Minibinder design against an Erysipelotrichales beta-lactamase

The target was a beta-lactamase from Erysipelotrichales, possibly a single domain of it.

Target sequence: MNKKEVKALEMKTKENDLEAIKTLAQAYFNGDGVKKSKGKAIELYTQGAELGDGECAYILGDYYERGLIVRQDYNKSRHFYMIAAKAHHPKATYKMGYYLEYGYGIYKDEKEAQKYYEEAKKLGYHA

Starting binder sequence: SAEKITEDFRASFPHNPEFQKLFEETKKKAEKSGDEKALVKALKELGTKINEELKKADEESAKQ

Predicted starting complex, target first:
């Protein structure tokens, strides 16, 4: 990706363009046309998640669950997986079931966990 | 049992001092009755209420 394309994406992210946000976040994560910056990638994924984008929210949930480029934090992981599940992200919906079953950043609730697992199946996720 | 509920709550929120304080206050208030059934009910309702508030806050953060 060239410098002109990066500039265009940066302007679109200021307008809350989700595709530009995701593209530029991935570019910063990989160093594609920009100096690699995991901090800037996180900021952009956070912007996308707060706009309700399920993919951005799922990626952040996974990052905080694994401690990838951020300190592991099950409260933040649950927070972003909940946003992603609201957006009908199949795997994030499954993850909410798992978090409720075992009490990760949320009070343990096996009955509610089963509701999330059933919804994940309806969304096409098969664990 | 109130013991099991306490263990589950602490495992779910080990580093949340605000939730720990709320849990201890609720437990202390419910223990005054001396009724184990009332204690268990109060603690389960708190856990459910916390989960409902977390879900509401998480989902609403994506609408701002």

All structures and effects on binding were computed, not measured.

1. The first variant combined D58W and A62L in the binder. D58, in helix 3, formed a salt bridge with target R78, hydrogen-bonded to H79 and lay against H79 and M82; A62, in the tail beyond, touched target I83. The calculation strongly disfavored the pair, leaving the starting design as the running best. No reliable binding geometry emerged. Losing the salt bridge may have contributed, but the two effects could not be separated.

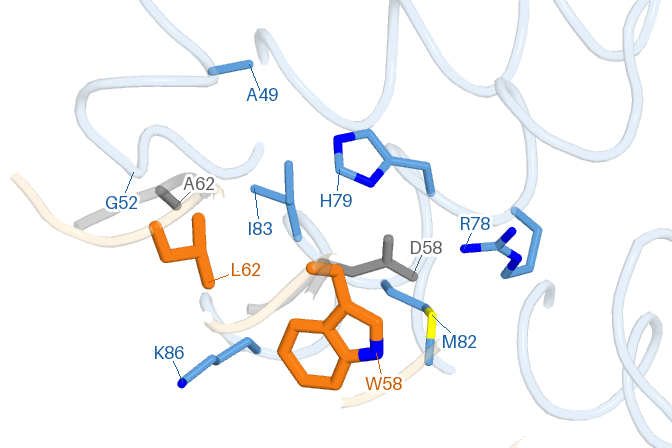
D58W and A62L, with old side chains in gray, new ones in orange, and target residues, including R78, H79, M82 and I83, in blue. Here and below, any dashes link polar atoms that lie close in one sampled model; only those that persist from model to model count as bonds in the text.

2. A11K changed a helix 1 residue that grazed target G103, and H15N a loop residue with no lasting target contact. This variant was favored and became the running best. K11 still only grazed G103 and N15 found no steady partner, so the contacts did not explain the gain.

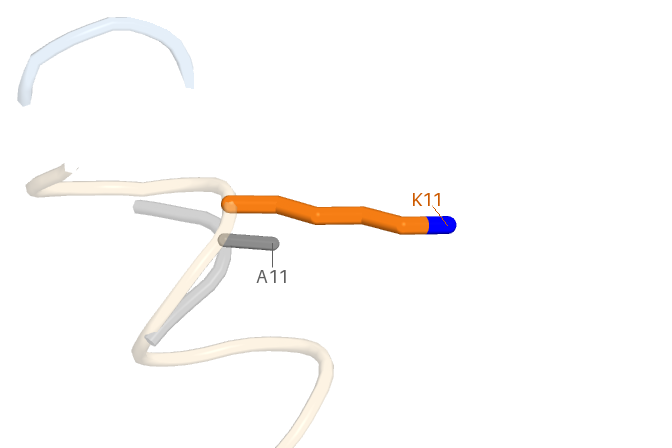
A11K, with no target residue near enough to draw.

3. G47F and K63V were tried together. G47, in helix 3, brushed target Y107, while K63 in the tail shared a backbone hydrogen bond with target E50. The variant was strongly disfavored and dropped. F47 pressed against Y107, binder F9 lost its contact with that ring, and V63 scarcely reached E50, although binder K55 gained a salt bridge to target E112. Crowding around Y107 or the lost backbone bond could have been responsible.

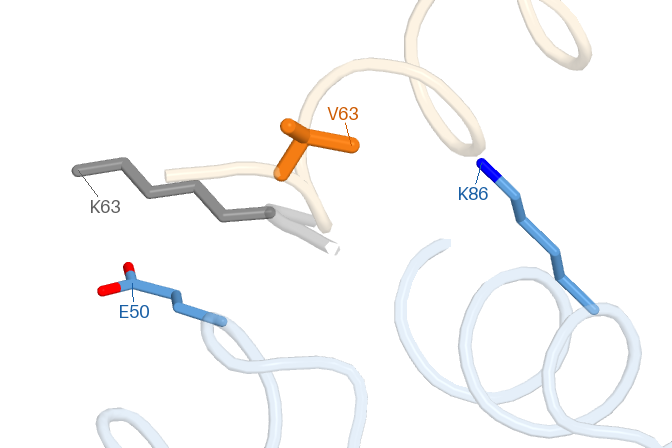
K63V with target E50 and K86.

4. A62G removed the methyl group that rested on target I83. The calculation disfavored it, and alanine stayed. G62 made only glancing contacts with target A49 through G52 and I83. Glycine probably gave up a small hydrophobic contact and loosened the tail.

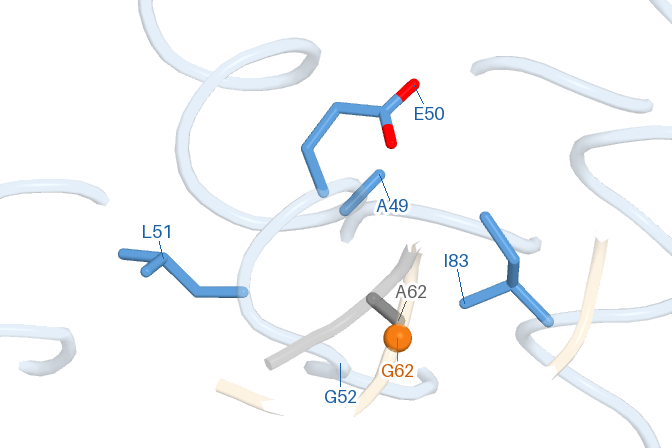
A62G with target A49, E50, L51, G52 and I83.

5. D58F replaced the aspartate that engaged target R78, H79 and M82. Strongly disfavored, it was discarded. F58 lay against target M82, I83 and K86, with no salt bridge or hydrogen bond. Binder F9, K55 and E59 also lost contacts, while N15 reached target D73 and Y74. Hydrophobic packing apparently could not replace a carboxylate paired with arginine and histidine.

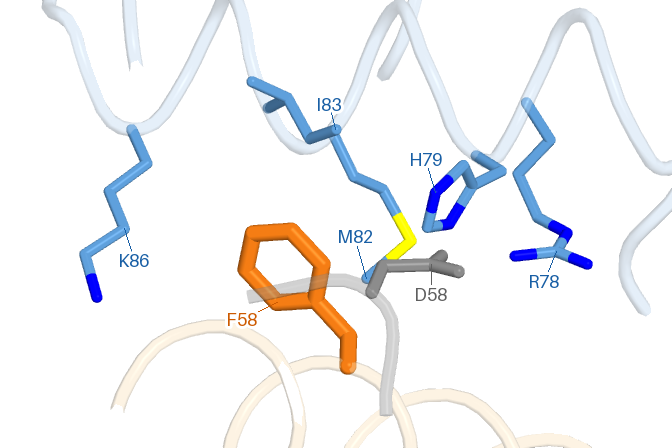
D58F with target R78, H79, M82, I83 and K86.

6. E59A shortened a helix 3 glutamate that lay along target K86 and hydrogen-bonded to it through the binder backbone. The swap was disfavored and not kept. A59 hardly touched K86, and a new salt bridge from binder K55 to target E112 did not compensate. A long acidic side chain probably suited the neighboring lysine better.

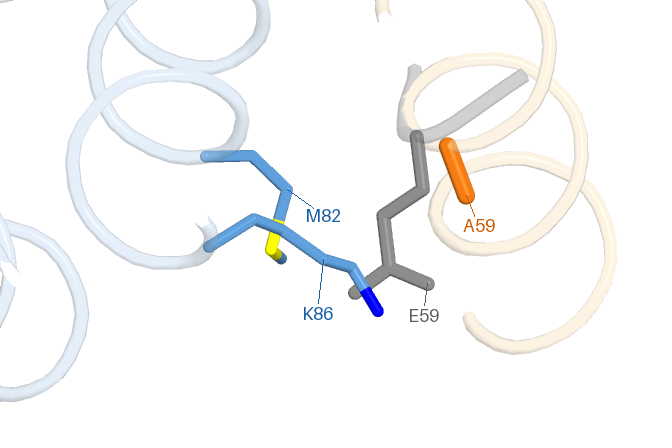
E59A with target M82 and K86.

7. F13W was paired with A62L. F13, in the loop after helix 1, sat against target G105, I106 and Y107, and A62 against target I83. The calculation disfavored the combination, so the running best stood. W13 kept those partners and hydrogen-bonded to the G105 backbone, while L62 spanned target E50, I83 and K86. Binder S12 lost its packing against target G103, and binder E59 its bond to K86. Either larger side chain might have displaced its neighbors.

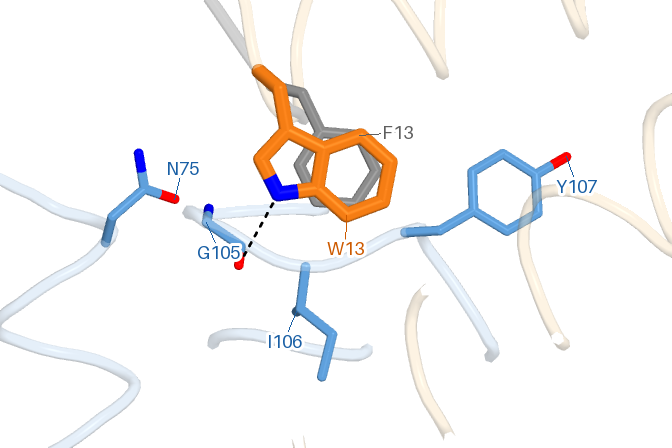
F13W with target N75, G105, I106 and Y107.

8. S12A removed a hydroxyl from helix 1. The serine touched target G103 and hydrogen-bonded to the backbone at G103, G105 and I106. The calculation favored this swap, and it joined A11K and H15N in the running best. A12 kept the backbone bond to G105 and nestled against I106. Binder K11 now bonded to the backbone of target Y102 and lay on Y104, although binder F9 lost contact with target Y107. The smaller residue may have let the helix settle differently against this target loop.

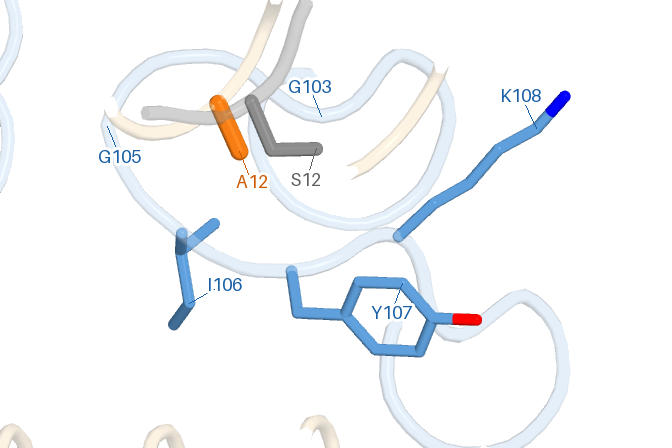
S12A with target G103, G105, I106, Y107 and K108.

9. F13Y added a hydroxyl to the ring resting on target G105, I106 and Y107. It was strongly disfavored, and phenylalanine was retained. Y13 hydrogen-bonded to the Y107 backbone and still touched I106 and Y107, but no longer G105. Accommodating the polar group may have shifted the ring at a cost the new bond could not repay.

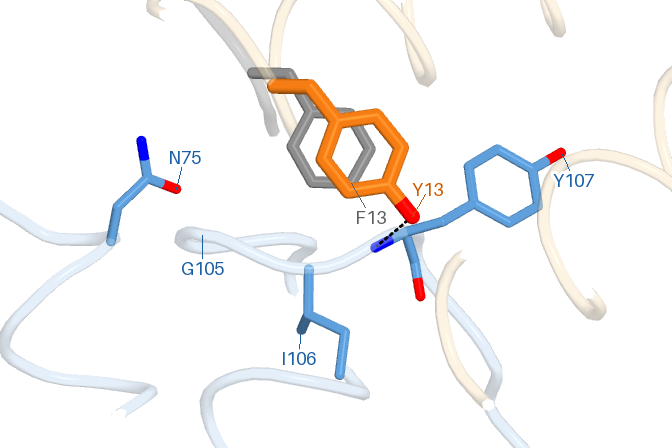
F13Y with target N75, G105, I106 and Y107.

10. I5V trimmed a helix 1 side chain that leaned on target Y107. Favored by the calculation, it was carried into the running best. V5 only skimmed Y107, and binder F9 regained its contact there. The shorter residue plausibly left room for the two rings to meet.

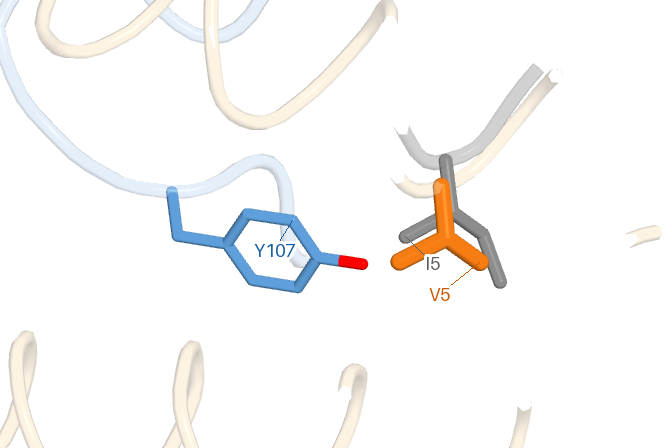
I5V with target Y107.

11. F13Y was tried again, now alongside V5, with F13 still contacting target G105, I106 and Y107. Once more the calculation strongly disfavored it, and it was dropped. Y13 again lost G105 and bonded to the Y107 backbone, while binder A12 gained contacts with I106 and Y107. The repeat suggested that the hydroxyl itself fitted poorly.

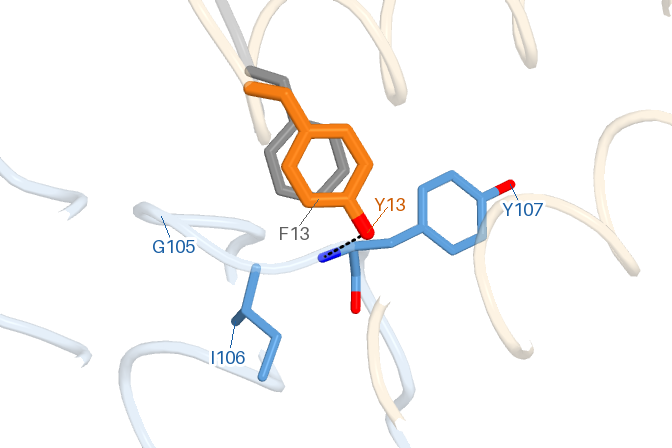
F13Y with target G105, I106 and Y107.

12. F9I and K44E altered two neighbors of target Y107: F9 packed against it from helix 1, and K44 brushed it from helix 3. The pair was strongly disfavored and set aside. I9 and E44 made similar contacts, but binder E59 lost its packing with target K86, and binder K63 its bond to target E50. Either the missing ring or the reversed charge could have mattered.

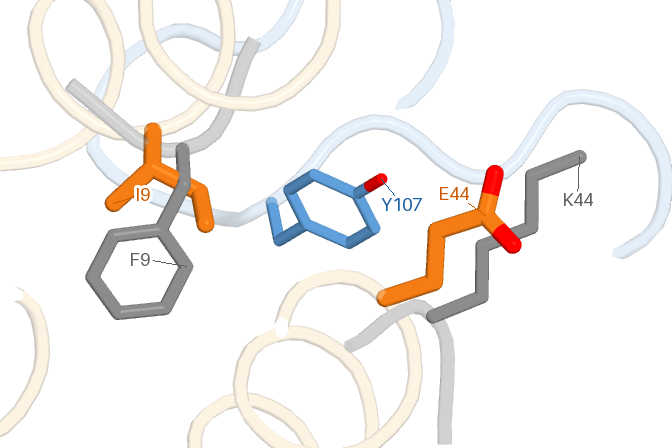
F9I and K44E with target Y107.

13. G47A added a methyl group where glycine had just reached target Y107. The calculation was indifferent, and the running best was unchanged. A47 packed against Y107, and binder D8 gained contacts with target Y107 and K108. A methyl seemed to fit, but the extra contacts brought no clear predicted benefit.

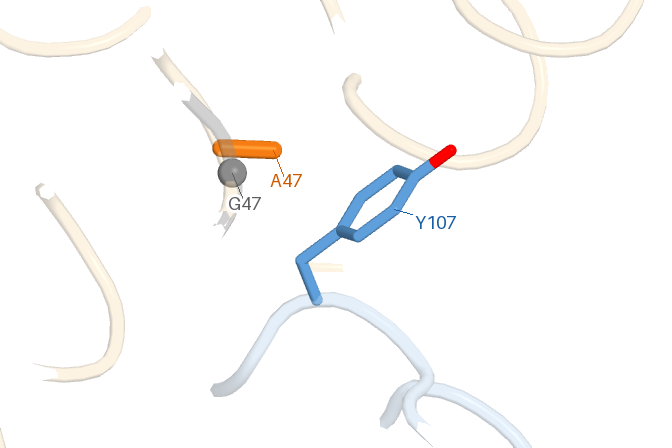
G47A with target Y107.

14. F9I returned together with K27L. F9 lay on target Y107, whereas K27, in helix 2, had no regular target partner. This variant was strongly disfavored and discarded. It could not be placed reliably on the target. Suspicion fell on F9I, shared with variant 12, although that swap was never tested alone.

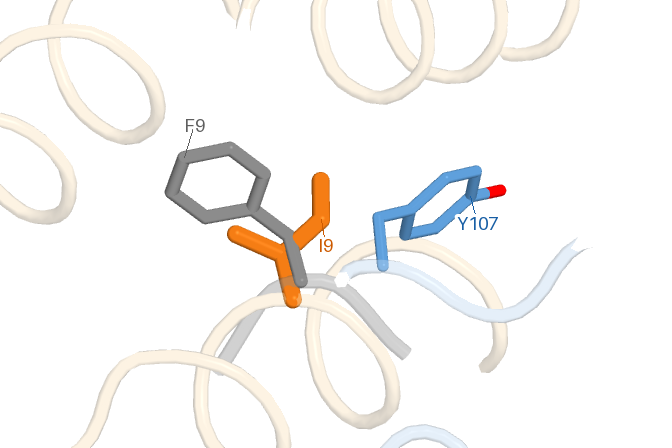
F9I with target Y107.

15. P14I replaced a loop proline that made no persistent target contact. The calculation disfavored the swap, so proline remained. I14 found no steady partner either; binder N15 reached target D73 and Y74, while binder A12 lost its packing with target I106. Proline may have held the loop in a shape that positioned A12 and F13.

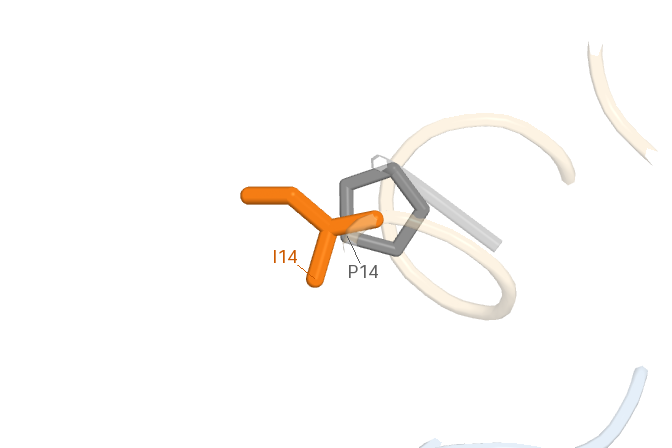
P14I, with no target residue close enough to show.

16. G47A and A62L enlarged residues that, respectively, grazed target Y107 and rested on target I83. The variant was neither favored nor disfavored, and was not adopted. A47 and binder D8 gained the contacts seen in variant 13, L62 stayed on I83, and binder K55 lost target M82. Since G47A alone was also neutral, leucine seemed tolerable, pointing indirectly to the tryptophans as the liabilities in variants 1 and 7.

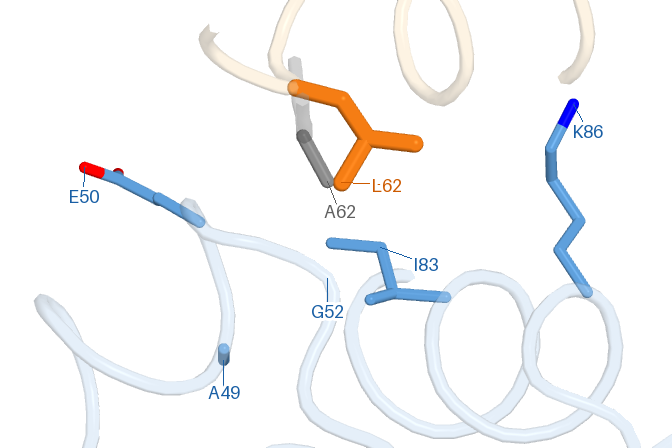
A62L with target A49, E50, G52, I83 and K86.

The overall best was variant 10, carrying I5V, A11K, S12A and H15N. The calculation strongly favored it over the starting design, and its interface was predicted with confidence.

Final binder sequence: SAEKVTEDFRKAFPNNPEFQKLFEETKKKAEKSGDEKALVKALKELGTKINEELKKADEESAKQ

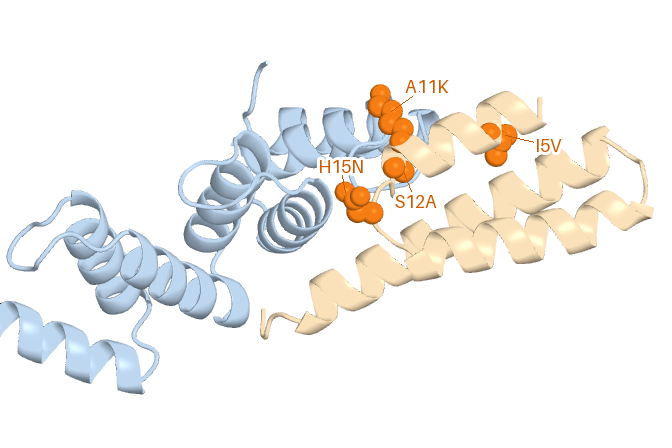
The final complex, with the target in pale blue, the binder in pale orange and side chains that differ from the start as orange spheres.

The predictions favored a binder that engaged two target patches. On the target loop from Y102 to Y107, they preferred alanine over serine at binder position 12 and phenylalanine at 13, followed by proline. Around target Y107, they favored valine over isoleucine at binder position 5 and probably an aromatic ring at 9, with glycine or alanine acceptable at 47. Binder K11 and N51 hydrogen-bonded to this loop's backbone, though K11 was introduced only together with N15, and N51 was never varied.

On the target helix from R78 to K86, the predictions favored acidic binder residues: D58 facing target R78 and H79, and E59 beside target K86. Binder position 62 needed at least a methyl group against target I83, and the untested binder residues L54 and K55 added packing. Changes to avoid were an aromatic at 58, tyrosine at 13, isoleucine at 14, alanine at 59 and glycine at 62; tryptophan at 13 and phenylalanine at 47 were suspect only from paired swaps. Extra hydrogen bonds or contacts did not by themselves improve predicted binding.